The starting design is a 76-residue minibinder modelled against the bacterial hydrogenase maturation factor HypA. All structures and binding effects described here are computed, not measured.

Target sequence: MHEISLAGSVIDLIEAAAAREGFSRVRQVRCEIGELACVEVDALRTAFAAASKESCAAGAELEIITIAGEGVCPQCRVPVPMPSLYELCPLCGERPLEVRCGTEMRVKDLVVE

Starting binder sequence: QKKIRIIATLVFLKKVTVKTEDGEDKEWIVLIFEDDDNYYLFMYVNGKLYDSIESDKGFEDLLIYAEKKLKKLLKQ

Co-folded model of the target and the binder:
Amino acid sequence: MHEISLAGSVIDLIEAAAAREGFSRVRQVRCEIGELACVEVDALRTAFAAASKESCAAGAELEIITIAGEGVCPQCRVPVPMPSLYELCPLCGERPLEVRCGTEMRVKDLVVE
Amino acid sequence: QKKIRIIATLVFLKKVTVKTEDGEDKEWIVLIFEDDDNYYLFMYVNGKLYDSIESDKGFEDLLIYAEKKLKKLLKQ
């Protein structure tokens, strides 16, 4: 349910960058979003389109780069795929995985005019 | 066209749901992003921007600021 605020914050970040770098129109925004970040991608796209309408990013393409979830079992001590939070280790089946990566939310770069 | 690297990472997200005196739920959300130089704090109430600050101060100073704003909101 935070996709509206997240989209708004991305737009506000972009506007701050426009003021600093001196651009006035954005063609593309690239975001990196972890599969474990609890972000509904389709909802984020809709919220971004709405939030961008009266900004320098109006009409911009939002490219979402998904970062795969990866966890480490504290017992097996090897990295394994982690498609969701609260996974048990697929090797031993006994221990919850600790997140190694996949919770990121990052505005990576912009293509501007 | 040119590409501008931003690399602004979400480093904090907190959501608080509060009940007002009239019994409605209000959703307060704070997000903090970090790039090489600055922190960017955004606060939303029911999805609408309530406050924002760009700061080169430390992360903990922004958390104190956010908590102070939440307390002020709860008094309303």

The binder's first two strands pair with a target strand through backbone hydrogen bonds, from target M105 to V112. Its third and fourth strands lay I29, L31, F33, Y40, F42 and Y44 against the target helix bearing S5, L6, S9, D12 and L13. Each variant is built from, and compared with, the best design so far, called the parent sequence.

## Variant 1

Together, F33→L, F42→L and Y44→L give a far poorer predicted binder. In the parent, both phenylalanines rest on target S9 and L13, while Y44 hydrogen-bonds to target D12 and the S9 backbone. The variant cannot be placed reliably. Leucines may cover the helix too sparsely, although the individual effects are not separable.

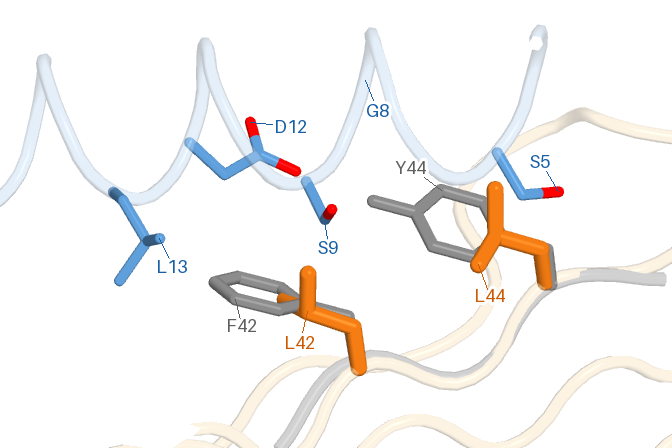
Y44→L and F42→L overlaid on the parent pose near target S9, D12 and L13, with old side chains gray, new ones orange and target residues blue. Throughout, dashed lines are the polar contacts of just the one model drawn; only those that persist from model to model count as bonds in the text.

## Variant 2

The pair K15→V and Y44→W is expected to enhance affinity. W44 gives up tyrosine's hydrogen bond to target D12, but lies against S5 and G8 and hydrogen-bonds to S9. V15 grazes target H2, where lysine had no lasting contact. Either change could be responsible, and the gain comes despite binder I7 losing its backbone bond to target K108. Both mutations are carried forward.

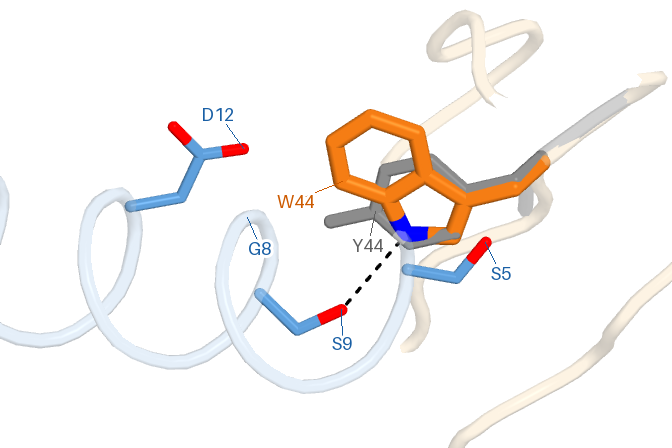
Y44→W beside target S5, G8, S9 and D12.

## Variant 3

F33→Y is predicted to weaken binding. The ring still meets target S9 and L13 and now hydrogen-bonds to S9, while binder W44 loses its own bond to that serine. The added hydroxyl may simply compete for an existing partner while bringing polarity into a largely nonpolar patch.

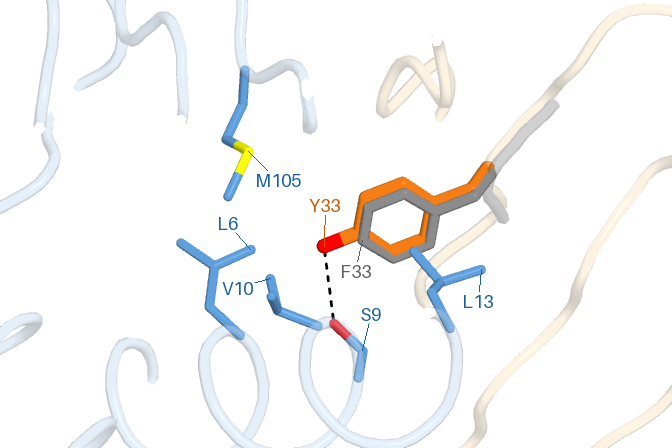
F33→Y among target L6, S9, V10, L13 and M105.

## Variant 4

With K3→H, T9→L and F33→H, the design ranks far worse. No dependable arrangement emerges for the complex. In the parent, K3 forms a salt bridge with target D109, T9 hydrogen-bonds to target R106, and F33 sits on the helix. Each replacement is chemically less suited to that role, so any could contribute.

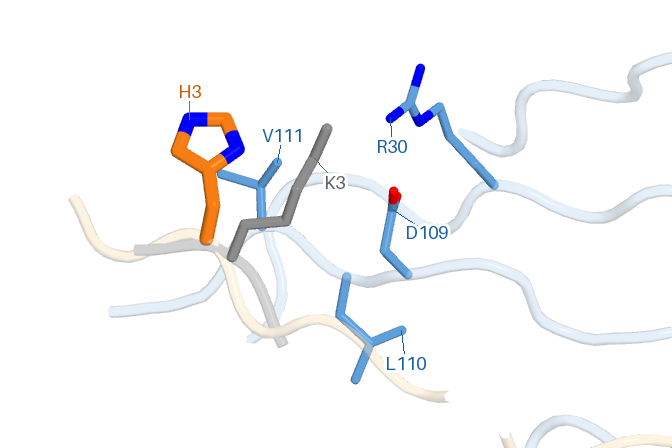
K3→H near target R30, D109 and V111.

## Variant 5

The combination R5→K, A8→E and V15→I is expected to reduce affinity sharply, and its binding mode is uncertain. Parent R5 and V15 only brush the target, whereas A8 pairs its backbone with target V107. A larger, charged side chain within the paired strand is a plausible but unisolated cause.

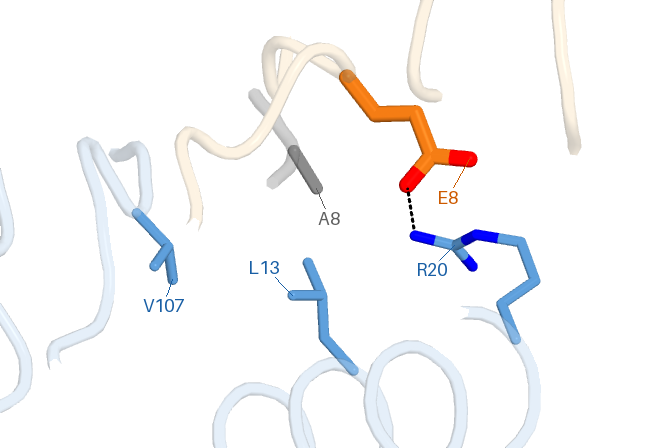
A8→E with target L13, R20 and V107.

## Variant 6

I7→F yields a better predicted binder. Isoleucine made only glancing contact with target V107 and K108, whereas F7 forms backbone hydrogen bonds with both and leans on R106. Neighbouring binder I6 gains contact with target V107 and D109, although binder K3 loses its salt bridge. The ring appears to help seat this stretch along the target strand, and F7 joins the parent sequence.

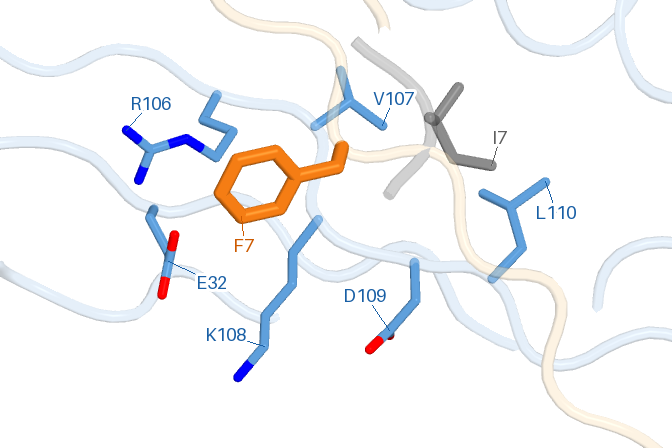
I7→F alongside target R106, V107 and K108.

## Variant 7

A design carrying K2→R, I4→K and A8→Q is expected to be a much weaker binder. K4 gains a salt bridge to target E21, but puts charge beside nonpolar F23 and V112, where isoleucine sat. R2 keeps its backbone bond to target V112 while losing the packing there. Q8 reaches target L13, and binder I6 loses its backbone bond to target K108. The new contacts seemingly cannot offset disturbed packing and strand pairing.

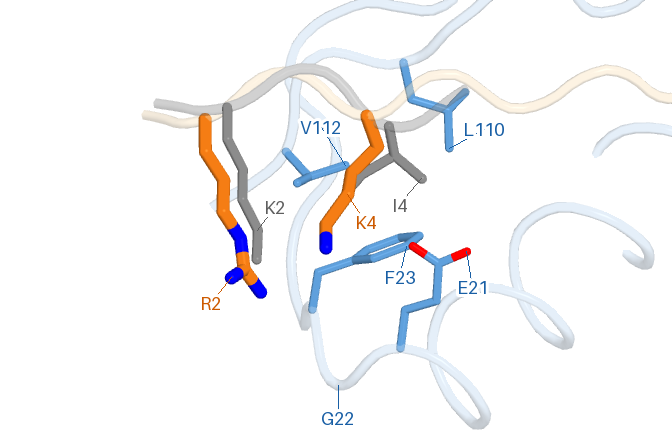
I4→K and K2→R near target E21, F23 and V112.

## Variant 8

F7→H with E54→D leaves predicted affinity essentially unchanged. H7 preserves the backbone bonds and the contact with target R106, to which it adds a hydrogen bond. The shorter D54 loses the salt bridge to target R20. These effects may cancel, or both may be small, and neither mutation is retained.

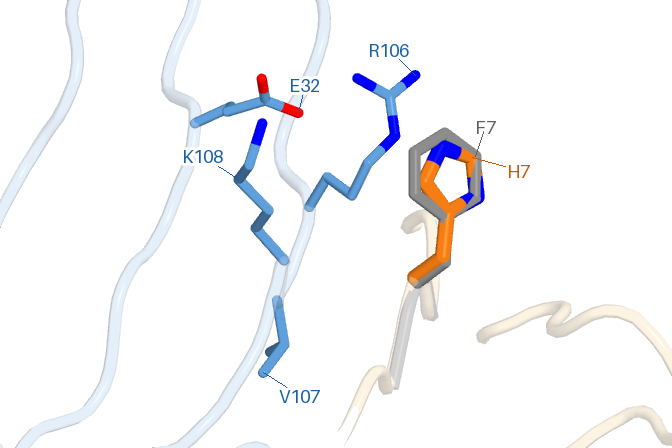
F7→H beside target E32, R106, V107 and K108.

## Variant 9

After K3→R, E27→Q and L31→F, the design ranks about level with the parent sequence. R3 adds a hydrogen bond to target Q28 and a salt bridge to D109, but remains near positively charged R30. F31 touches target S5 as well as L6, while binder I29 loses contact with S5. Position 27 stays peripheral. The extra contacts bring no predicted benefit, and the parent stands.

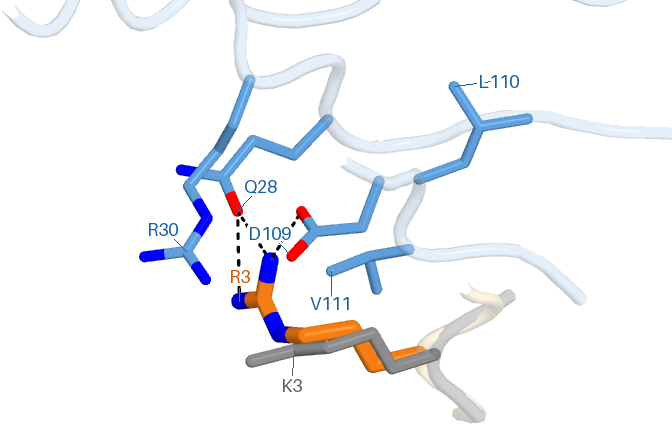
K3→R among target Q28, R30, D109 and V111.

## Variant 10

The single mutation L10→I is predicted to weaken binding greatly. Parent L10 both nestles against target M105 and pairs with its backbone, and the variant has no trustworthy placement. Isoleucine is equally large but branches closer to the backbone, which suggests that this site is sensitive to side-chain shape.

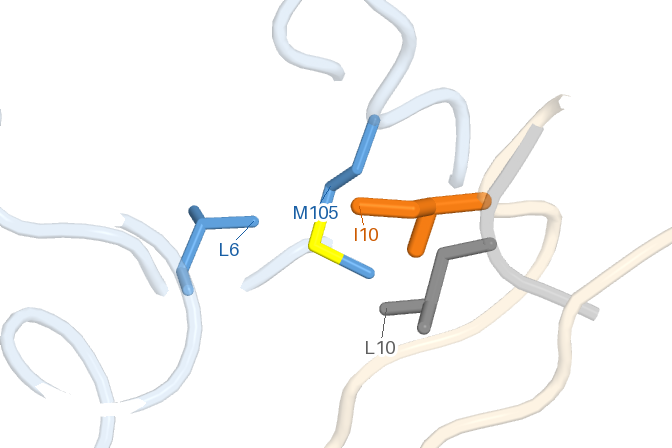
L10→I next to target L6 and M105.

## Variant 11

Introducing I6→N, I29→V and E54→L is expected to strengthen binding. N6 keeps the backbone bond to target K108 and exchanges isoleucine's packing for a further hydrogen bond to that residue. V29 retains contact with target H2 and S5, and L54 forfeits the salt bridge to target R20.

Elsewhere, binder F7 leaves target R106 for L13, I14 and A17 on the helix, and binder T9 loses its hydrogen bond to R106. This more hydrophobic setting for F7 may explain the gain, although it cannot be assigned to one mutation. All three enter the parent sequence.

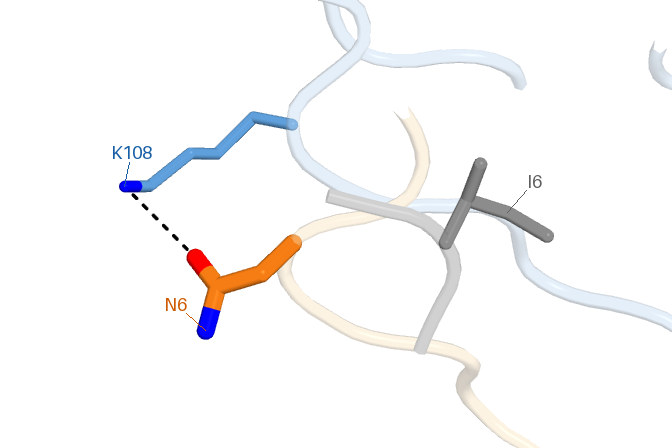
I6→N at target K108, with the previous binder overlaid on the new pose.

## Variant 12

L31→Q, D35→E and Y40→S have little net effect on predicted binding. Q31 trades packing against target S5 and L6 for a hydrogen bond to S9, E35 forms a salt bridge with target R20, and S40 largely withdraws from target L13. Polar gains may balance lost packing. The mutations are not kept.

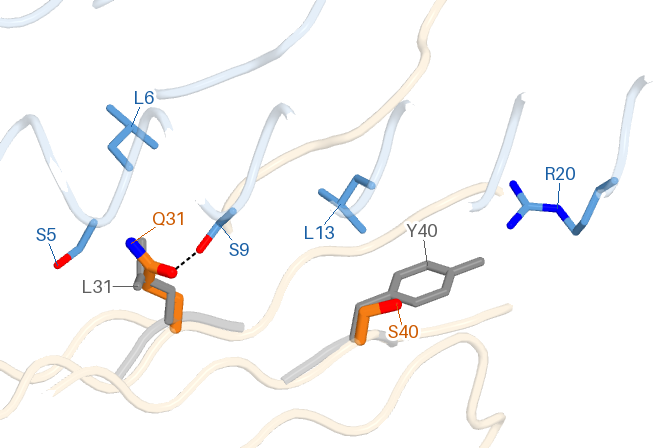
L31→Q and Y40→S near target S5, L6, S9 and L13.

## Variant 13

W44→T gives a comparable predicted binder. Threonine touches and hydrogen-bonds to target S5, while tryptophan's contacts with G8 and S9 disappear. A large ring therefore seems dispensable here when a smaller polar residue can engage the helix. The parent retains W44.

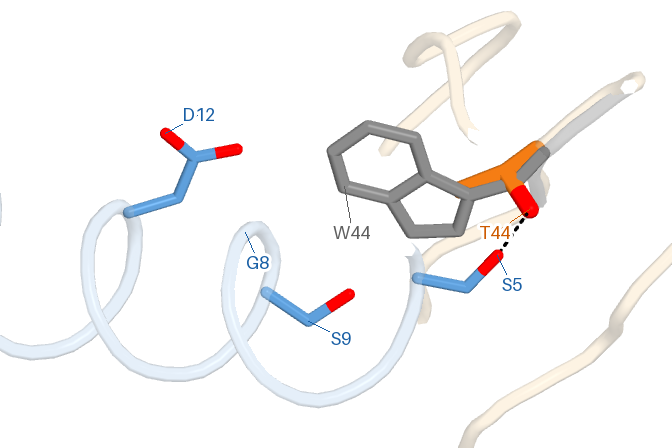
W44→T facing target S5, G8, S9 and D12.

## Variant 14

The set T9→D, L31→I and F33→L ranks worse. D9 gains a salt bridge with target R106 and I31 extends to target S9. However, L33 lacks phenylalanine's contact with target L6, and binder F42 parts from target L13. Poorer helix coverage would fit the earlier replacements of F33, although the other mutations may contribute.

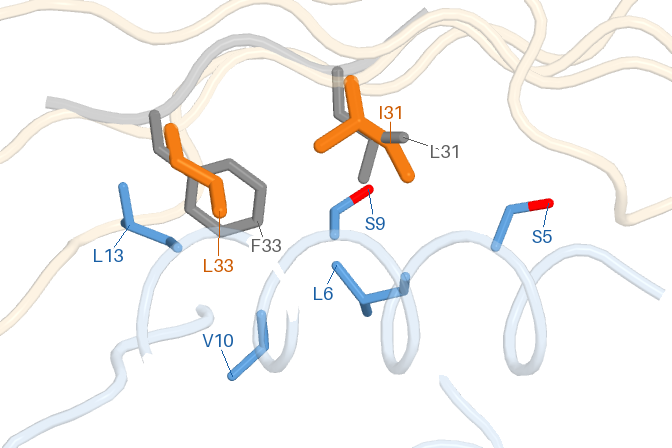
F33→L and L31→I against target S5, L6, S9, V10 and L13.

## Variant 15

Combining N6→Y, L10→M and F42→I is expected to reduce affinity substantially, and leaves the binder's position unresolved. In the parent, these residues respectively hydrogen-bond to target K108, rest on M105, and cover S9, D12 and L13. The earlier sensitivity of L10 makes it a suspect, but the contacts cannot identify the cause.

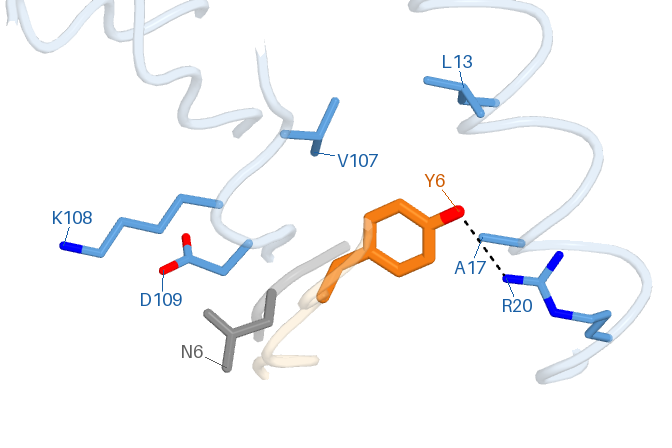
N6→Y near target A17, R20, K108 and D109.

## Variant 16

With E27→P, the ranking is about the same. Glutamate only skimmed target H2, and proline makes no persistent contact. Proline often disrupts strands, yet appears tolerated at this marginal position. The mutation is not adopted.

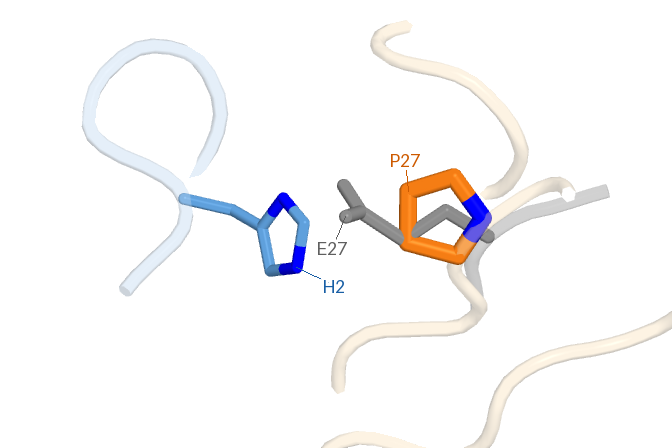
E27→P near target H2.

## Final design and target preferences

The best design overall is variant 11, a far better predicted binder than the start, with a confidently modelled interface. It carries I6→N, I7→F, K15→V, I29→V, Y44→W and E54→L.

Final binder sequence: QKKIRNFATLVFLKVVTVKTEDGEDKEWVVLIFEDDDNYYLFMWVNGKLYDSILSDKGFEDLLIYAEKKLKKLLKQ

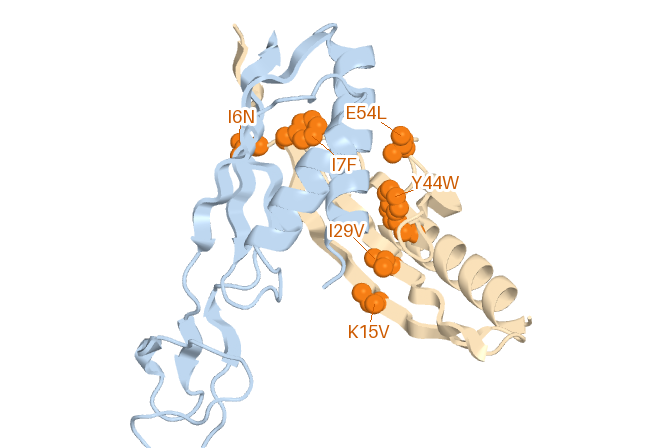
The final complex, with the target pale blue, the binder pale orange and side chains that differ from the start as orange spheres.

The predictions favor a binder that pairs with the target strand from M105 to V112 while covering the adjacent helix with nonpolar side chains. Along the paired segment, they favor a ring at binder position 7, where phenylalanine spans target helix and strand, and leucine at 10 against target M105. Support for hydrophobic I4, hydrogen-bonding N6 and small A8 is less direct, since it comes from combined mutations.

On the helix, the predictions favor phenylalanine at binder position 33 and, more tentatively, at 42. Position 44 accepts tryptophan or threonine, each of which both packs and hydrogen-bonds, while positions 27, 31 and 40 appear more permissive.

The changes to avoid are isoleucine at 10, a more polar or smaller residue at 33 and, less certainly, charge at 4 or a long polar side chain at 8. No variant that gained a salt bridge through its mutated residues ranked better, so the predictions favor preserving strand pairing and hydrophobic fit over adding charge pairs.